# Mutating an antibody Fv against Brassica SP11-910

The target is the SP11-910 protein from Brassica.

Target sequence (residues cited without a prefix): MKSPIYTLLWVILIIVSHFQVEANTMKRCNQTFKGDCQNNGNQLCKDSYWNVLKKRAYNCTCERFDGKQRVCKCNLREC

Starting Fv (heavy chain H:, light chain L:, each numbered sequentially): VH: QVQLQESGPGLVEPSGTLSLTCAVSGGSISKNYIWTWVRQTPGTGLEWIGEITAKGSADYNPSLKSRVTISVDKSKNQFSLKLSSVIAADTAAYYCARDSGPYAGFAYWGQGTLVTVSS VL: DIQMTQSPSSLSASVGDRVSITCRASQNINNDLNWYQQKPGKAPKLLINAASTLQSGVPSRVSGSGSGTDFTLTISSLQSEDFATYYCQQAHDLPLTFGQGTKVEIK

Co-folded model of the target and the binder:
Amino acid sequence: MKSPIYTLLWVILIIVSHFQVEANTMKRCNQTFKGDCQNNGNQLCKDSYWNVLKKRAYNCTCERFDGKQRVCKCNLREC
Amino acid sequence: QVQLQESGPGLVEPSGTLSLTCAVSGGSISKNYIWTWVRQTPGTGLEWIGEITAKGSADYNPSLKSRVTISVDKSKNQFSLKLSSVIAADTAAYYCARDSGPYAGFAYWGQGTLVTVSS
Amino acid sequence: DIQMTQSPSSLSASVGDRVSITCRASQNINNDLNWYQQKPGKAPKLLINAASTLQSGVPSRVSGSGSGTDFTLTISSLQSEDFATYYCQQAHDLPLTFGQGTKVEIK
């Protein structure tokens, strides 16, 4: 009884430690905004997230969708 | 004009808990900003400790994550730092700061408070 | 973590000199770089965000340039009030990290 309980608690501790590390990890999120990427897509995406969604975005890449919209792929705490 | 001011004990015993509060005046902590703690030593320089949103979502430096908690108290217009199990290397000047733009730049800082870990 | 390396660690210069400080990131950070000035006993002061955008109230003799991994802060004609320590900080990803600082001393 005690041995299986120690093993389960050890596994739970490892899982909890793993989840805490992942909980601090930024997520890669996709969001569409008006406008294209121009020459400064990282900054345009950060501006869009901040001004439209009130979120701080990190490490953004910008892709043109149809010349009138951009797809911003950024790291955020939550999408 | 927003102003930030750190407060808390300047001396903490080893293995104790460092506890600081940042009072925000001239503005509301409930606005969509990122509220931040940074520390500085002559040996390690400036180190980002972590940040929190007005809604209470926090992110911490992985190097400190197991020992650090940042929290916000909207009713007092304050946010706080707790660092547990302190050691001599935690002796530093502690600053609170506000990030007010999309680019993670700290335009607003408190004046800083020295916290010494000493037996 | 993204490491930021500043060069030089210190320099001595005279009023009127052109001064340049470099900052290198361990990976591409686009233009997500900030510069700060700090005087003894005071909090850092934000000078430049996004590699090259001057903050309000910062004199035009201060400028920033670069992208990717290599960035430069330049003071075109050093004044006595520019005697300080300068830090770069990457704003690309968490944890946010700072360079170790460059102390600018007046001869």

All structures and binding outcomes here are computed predictions, and none comes from an experiment.

## Step 1: H:T53G

H:Thr53, in CDR-H2, only grazes the target's Arg77. With glycine there, predicted affinity is about the same, and the starting design remains the reference, the best design so far. Glycine makes no steady contact, so the threonine probably contributes little at this stage.

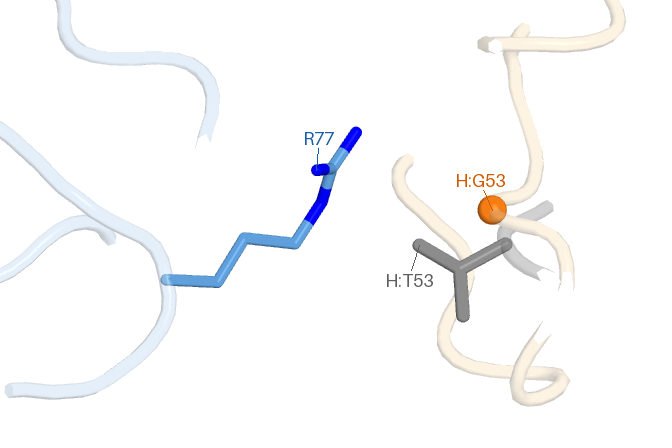
H:T53G near Arg77, with the old side chain in gray, the new one in orange and target residues in blue. These views use one predicted model apiece and draw its polar contacts as dashes; some don't hold up in repeat predictions, and the text doesn't count them.

## Step 2: H:Y60F

H:Tyr60, also in CDR-H2, brushes Asn24. Removing its hydroxyl leaves predicted binding essentially unchanged, and the reference stays. H:Phe60 has no lasting target contact, and L:Leu94 loses its packing against Met26, apparently at little cost.

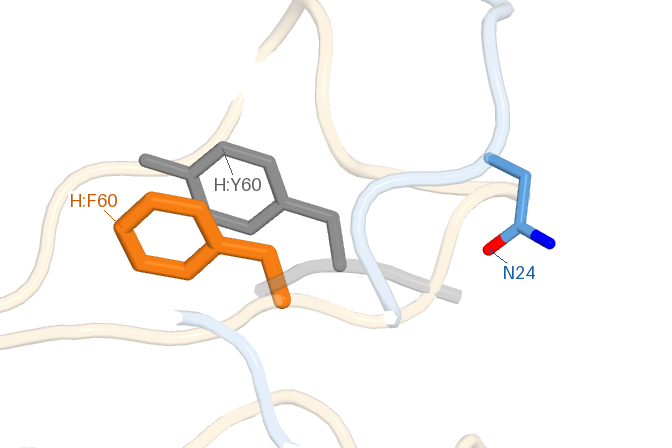
H:Y60F beside Asn24.

## Step 3: H:Y33F

H:Tyr33 of CDR-H1 has no consistent contact with the target. The mutant is predicted to bind about as well as the reference and is not kept. H:Phe33 skims Trp50, while H:Asn32 gains packing on Trp50 and framework H:Lys65 leaves Asn24. The hydroxyl seems dispensable.

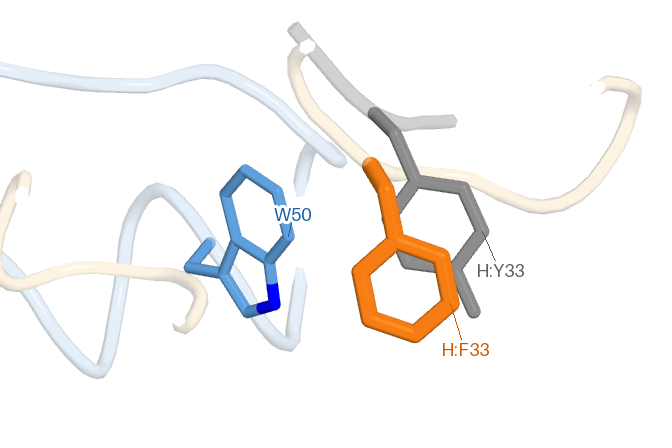
H:Y33F and the target's Trp50.

## Step 4: H:A104P

H:Ala104, in CDR-H3, lightly touches Arg56 and Tyr58. Proline is predicted to strengthen binding, and this design becomes the reference. H:Pro104 packs against Arg56, while H:Asn32 trades its Lys54 contacts for packing on Trp50. The ring probably adds surface against the arginine and may stiffen the loop around it.

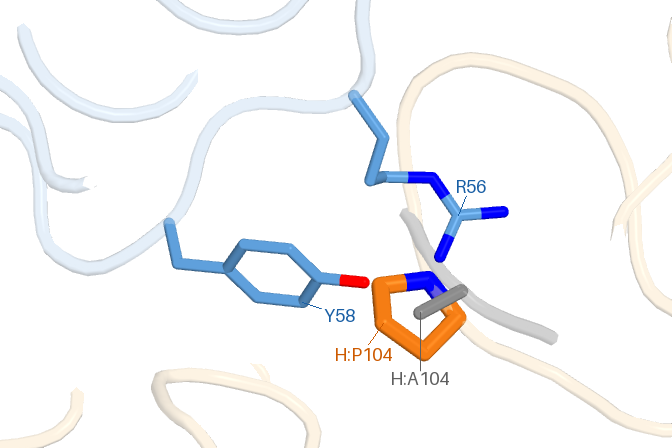
H:A104P with Arg56 and Tyr58.

## Step 5: H:P102W

H:Pro102, in CDR-H3, rests against Lys46 and Trp50 of the target's helix. The tryptophan mutant is a far poorer predicted binder and is dropped. H:Trp102 still packs on Trp50, but no longer on Lys46. The pose shifts and H:Tyr103 loses its hydrogen bond to Asp47, suggesting that the large indole cannot reproduce proline's close fit.

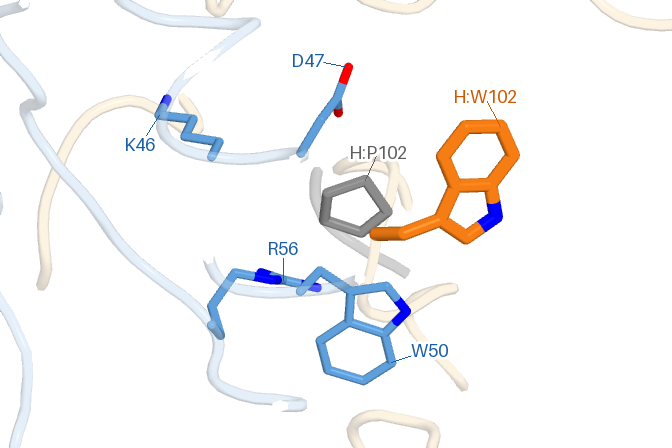
H:P102W among Lys46, Asp47, Trp50 and Arg56.

## Step 6: H:P102T

The same proline, lying on Lys46 and Trp50, now becomes a small polar residue. Predicted affinity is much lower, so proline stays. The mutant cannot be placed on the target with confidence, leaving its contacts unknown. Since both a large and a small replacement fare badly, proline's ring shape and backbone constraint probably matter more than size alone.

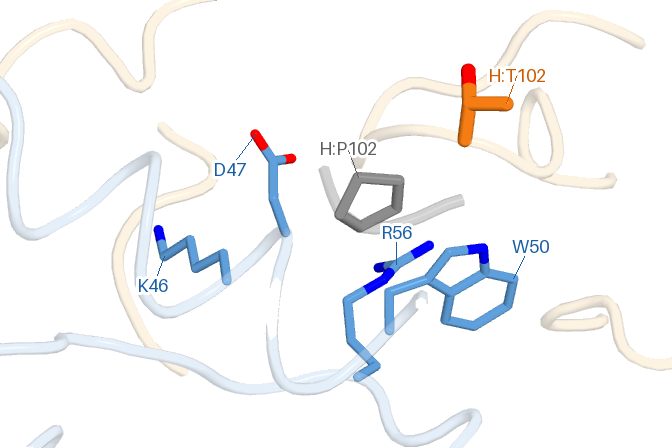
H:P102T laid onto the reference pose, with Lys46, Asp47, Trp50 and Arg56.

## Step 7: H:N32T + L:D93N

H:Asn32 of CDR-H1 packs on Trp50. L:Asp93 of CDR-L3 lies against Asn59 and hydrogen-bonds to it and to Asn75. The double mutant is predicted to bind worse and is set aside. H:Thr32 merely grazes Trp50 and Lys54, and L:Asn93 only brushes Tyr58 and Asn75. A carboxylate may accept hydrogen bonds from the two target amides better than asparagine does, but either mutation could cause the decline.

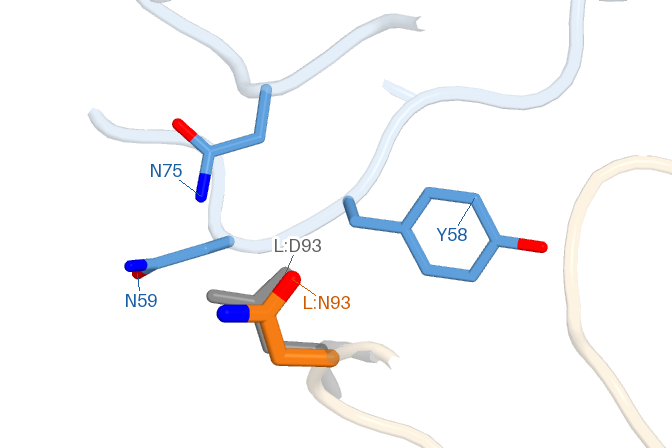
L:D93N with Tyr58, Asn59 and Asn75.

## Step 8: H:P104Q + L:L94I

H:Pro104 packs on Arg56, and L:Leu94 of CDR-L3 sits against Met26 and Tyr58. The resulting design is expected to be a much weaker binder, and neither mutation is kept. L:Ile94 retains both partners, whereas H:Gln104 has no steady contact. The hydrogen bonds from the H:Gly101 backbone to Arg56 and from L:Asp93 to Asn59 also disappear. Losing proline is a plausible cause, although the isoleucine is not tested alone.

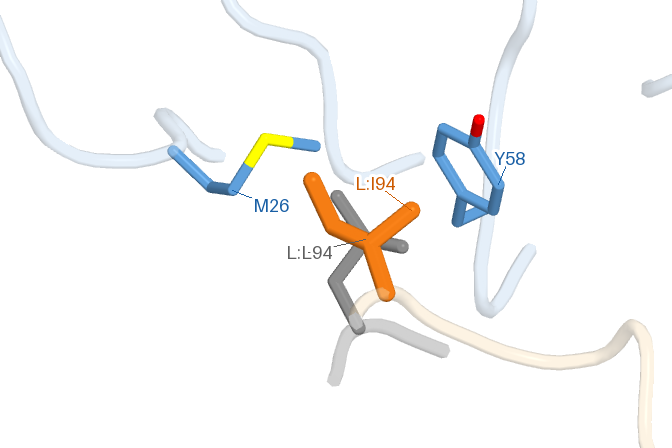
L:L94I beside Met26 and Tyr58.

## Step 9: H:S57K + H:G101Y

H:Ser57 of CDR-H2 makes only glancing contact with Arg77, while H:Gly101 of CDR-H3 hydrogen-bonds to Arg56 through its backbone. Together the mutations are predicted to weaken binding greatly, and the reference stands.

H:Lys57 forms a salt bridge with Glu78. H:Tyr101 packs on Trp50 and Arg56 and hydrogen-bonds to the Lys46 backbone. However, H:Pro102 comes off Trp50, and H:Tyr103 loses Lys46 and Asp47. The new ring may displace its neighbors from the helix, though the lysine could share the blame.

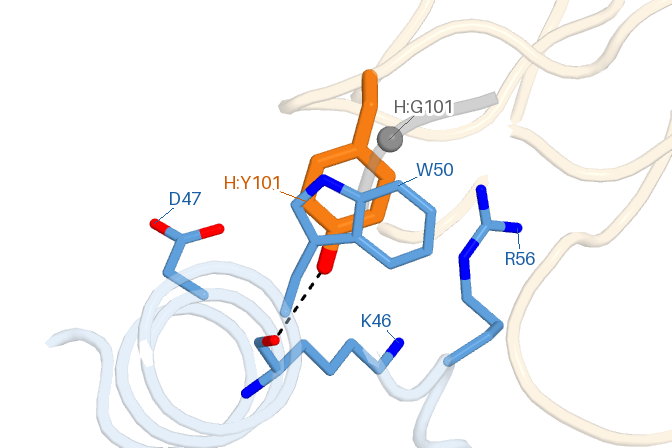
H:G101Y with Lys46, Asp47, Trp50 and Arg56.

## Step 10: H:G101W + H:Y103D

H:Gly101 offers its backbone to Arg56. H:Tyr103, in the same loop, packs on Gln43 and Lys46 and hydrogen-bonds to Gln43 and Asp47. This design is predicted to bind far worse and is discarded.

H:Trp101 spreads across Lys46, Trp50, Arg56, Ala57 and Tyr58, while H:Asp103 keeps only a hydrogen bond to Gln43. The pose moves, and Arg56 exchanges H:Asp99 and H:Pro104 for partners in CDR-H2. Crowding at H:101 and a negative charge near Asp47 are both possible causes.

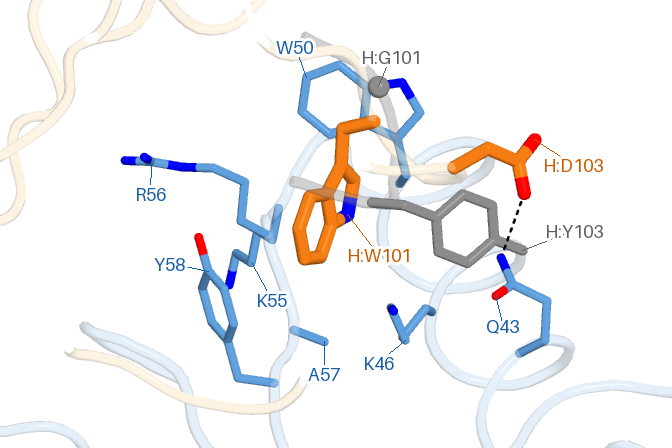
H:G101W + H:Y103D with Gln43, Lys46, Trp50, Arg56 and Tyr58 among the target residues drawn.

## Step 11: L:L94Y

L:Leu94 packs against both Met26 and Tyr58. Tyrosine gives a much lower predicted affinity, so leucine is retained. L:Tyr94 packs only on Met26, and H:Glu51 gains a salt bridge to Arg56. The longer, flatter side chain may disturb the arrangement around Tyr58.

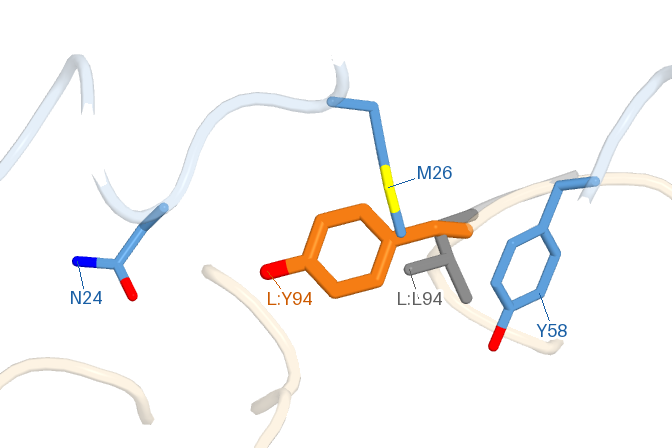
L:L94Y near Asn24, Met26 and Tyr58.

## Step 12: H:N32D + L:N30D

H:Asn32 lies against Trp50, and L:Asn30 of CDR-L1 against Asn42. The double mutant is a better predicted binder and becomes the reference. L:Asp30 keeps its packing and adds a hydrogen bond to Asn42, while H:Asp32 only skims Trp50 and Lys54. Added negative charge may suit this lysine- and arginine-rich surface, but this step cannot separate the two mutations.

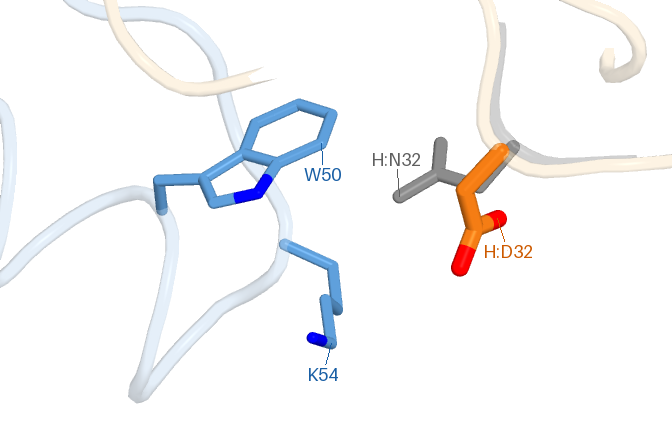
H:N32D with Trp50 and Lys54.

## Step 13: H:D59E

H:Asp59, in CDR-H2, forms a salt bridge with Arg77. Lengthening it to glutamate is predicted to strengthen binding, and the mutation is carried into a new reference.

H:Glu59 packs on Asn24 and Met26 and hydrogen-bonds to the Thr25 backbone. Arg77 now pairs with H:Glu51 and packs against H:Thr53, while H:Tyr103 loses some packing on Asp47. The extra methylene seems to bring another target loop within reach without leaving Arg77 unpaired.

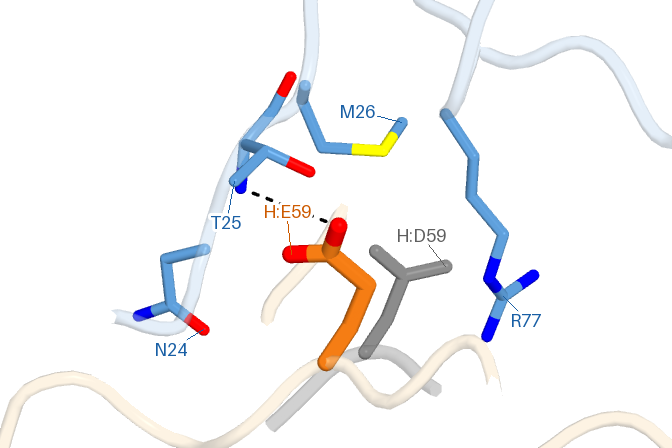
H:D59E with Asn24, Thr25, Met26 and Arg77.

## Step 14: L:D32R

L:Asp32, in CDR-L1, hydrogen-bonds to Asn42 and forms a salt bridge with Lys46. With the charge reversed, the design is expected to be a far weaker binder and is not kept. L:Arg32 loses both interactions and just brushes Gln43. Packing also lapses at L:Asp30, H:Thr53 and H:Tyr60. Replacing attraction to Lys46 with repulsion is the likely reason.

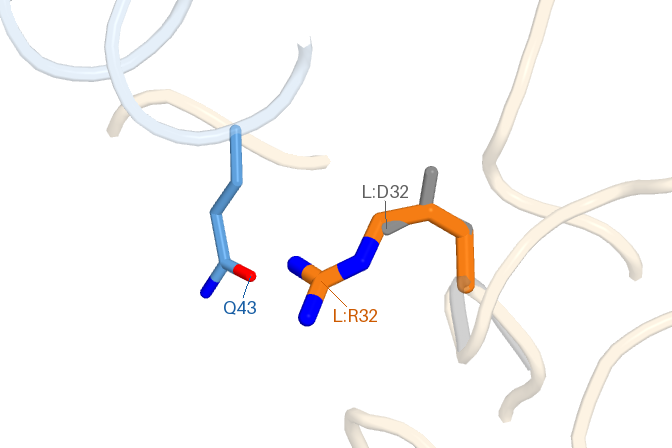
L:D32R near Gln43, with the earlier binder laid onto the mutant's pose.

## Step 15: H:Y103M

H:Tyr103 packs on Gln43 and Lys46 and hydrogen-bonds to Asp47. Methionine makes little difference to predicted affinity, and the reference keeps tyrosine. H:Met103 only grazes Lys46 and Arg56, while H:Pro102 gains packing on Asp47 and H:Tyr60 leaves Ala23. The proline may compensate, or the tyrosine's contacts may matter less than they appear to.

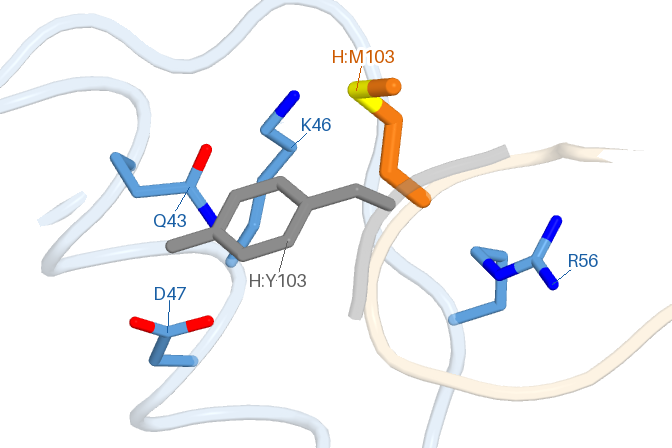
H:Y103M among Gln43, Lys46, Asp47 and Arg56.

## Step 16: L:D30N

L:Asp30 packs against Asn42 and hydrogen-bonds to it. Restoring the original asparagine gives similar predicted binding, and aspartate stays in the reference. L:Asn30 keeps the packing without the hydrogen bond. That bond therefore seems to add little, which points indirectly to H:N32D for the gain in step 12, although its faint contacts do not explain why.

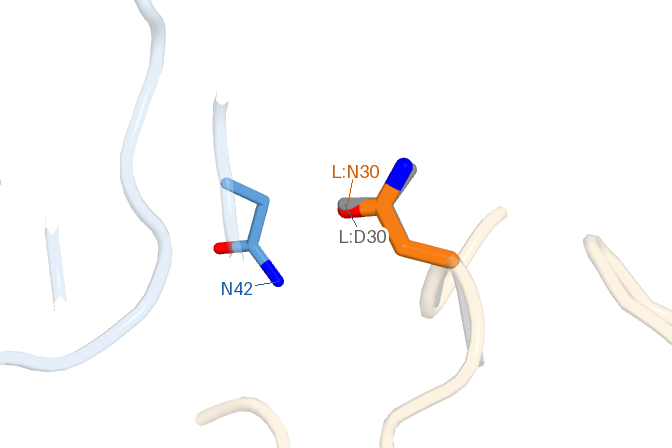
L:D30N beside Asn42.

## Step 17: L:L94Y

L:Leu94 still sits against Met26 and Tyr58, now in a reference carrying the mutations from steps 12 and 13. The tyrosine mutant is predicted to bind worse, and leucine stays. This time L:Tyr94 packs on both residues and hydrogen-bonds to Tyr58. However, H:Glu51 loses its own bond to Tyr58 and its packing on Arg77, and L:Asp30 loses its bond to Asn42. In both backgrounds, tyrosine seems to unsettle the surroundings of Tyr58.

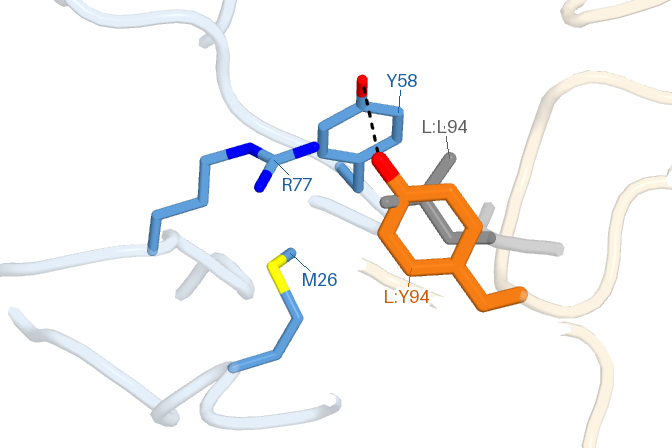
L:L94Y with Met26, Tyr58 and Arg77.

## The best design and what the target favors

The best design is the reference from step 13, carrying H:N32D + H:D59E + H:A104P + L:N30D. It is predicted to bind far better than the starting Fv, and its interface is modelled with confidence.

Final sequence: VH: QVQLQESGPGLVEPSGTLSLTCAVSGGSISKDYIWTWVRQTPGTGLEWIGEITAKGSAEYNPSLKSRVTISVDKSKNQFSLKLSSVIAADTAAYYCARDSGPYPGFAYWGQGTLVTVSS VL: DIQMTQSPSSLSASVGDRVSITCRASQNIDNDLNWYQQKPGKAPKLLINAASTLQSGVPSRVSGSGSGTDFTLTISSLQSEDFATYYCQQAHDLPLTFGQGTKVEIK

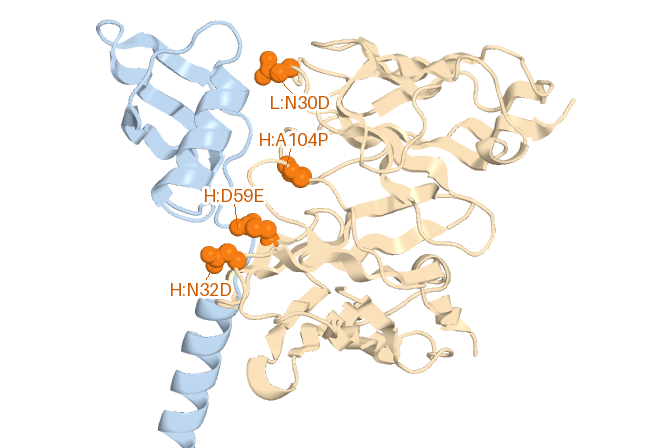
The final complex, with the target pale blue, the binder pale orange and side chains that differ from the start as orange spheres.

The predictions favor a compact, constrained CDR-H3, with H:Pro102 against Trp50 and H:Pro104 against Arg56. That arginine also pairs with H:Asp99, packs on H:Ile34 and hydrogen-bonds to the backbones of H:Ser100 and H:Gly101.

Acidic side chains suit the surrounding polar sites: L:Asp32 at Lys46, H:Glu51 at Arg77 and Tyr58, and probably L:Asp93 at Asn59 and Asn75. L:His92 also holds Asn59, though it is never varied. Glutamate is preferred over aspartate at H:59, where it reaches Asn24 through Met26, and the case for aspartate at H:32 is indirect. Leucine at L:94 provides a suitably sized nonpolar contact with Met26 and Tyr58.

The particular substitutions tried alone at H:33, H:53, H:60, H:103 and L:30 are tolerated. The predictions argue against replacing H:Pro102, placing a positive charge at L:32 or using tyrosine at L:94. On evidence from double mutants only, they also disfavor aromatics at H:101 and glutamine at H:104. New contacts appear to be of little use when they displace those already holding the helix, Arg56 and Tyr58.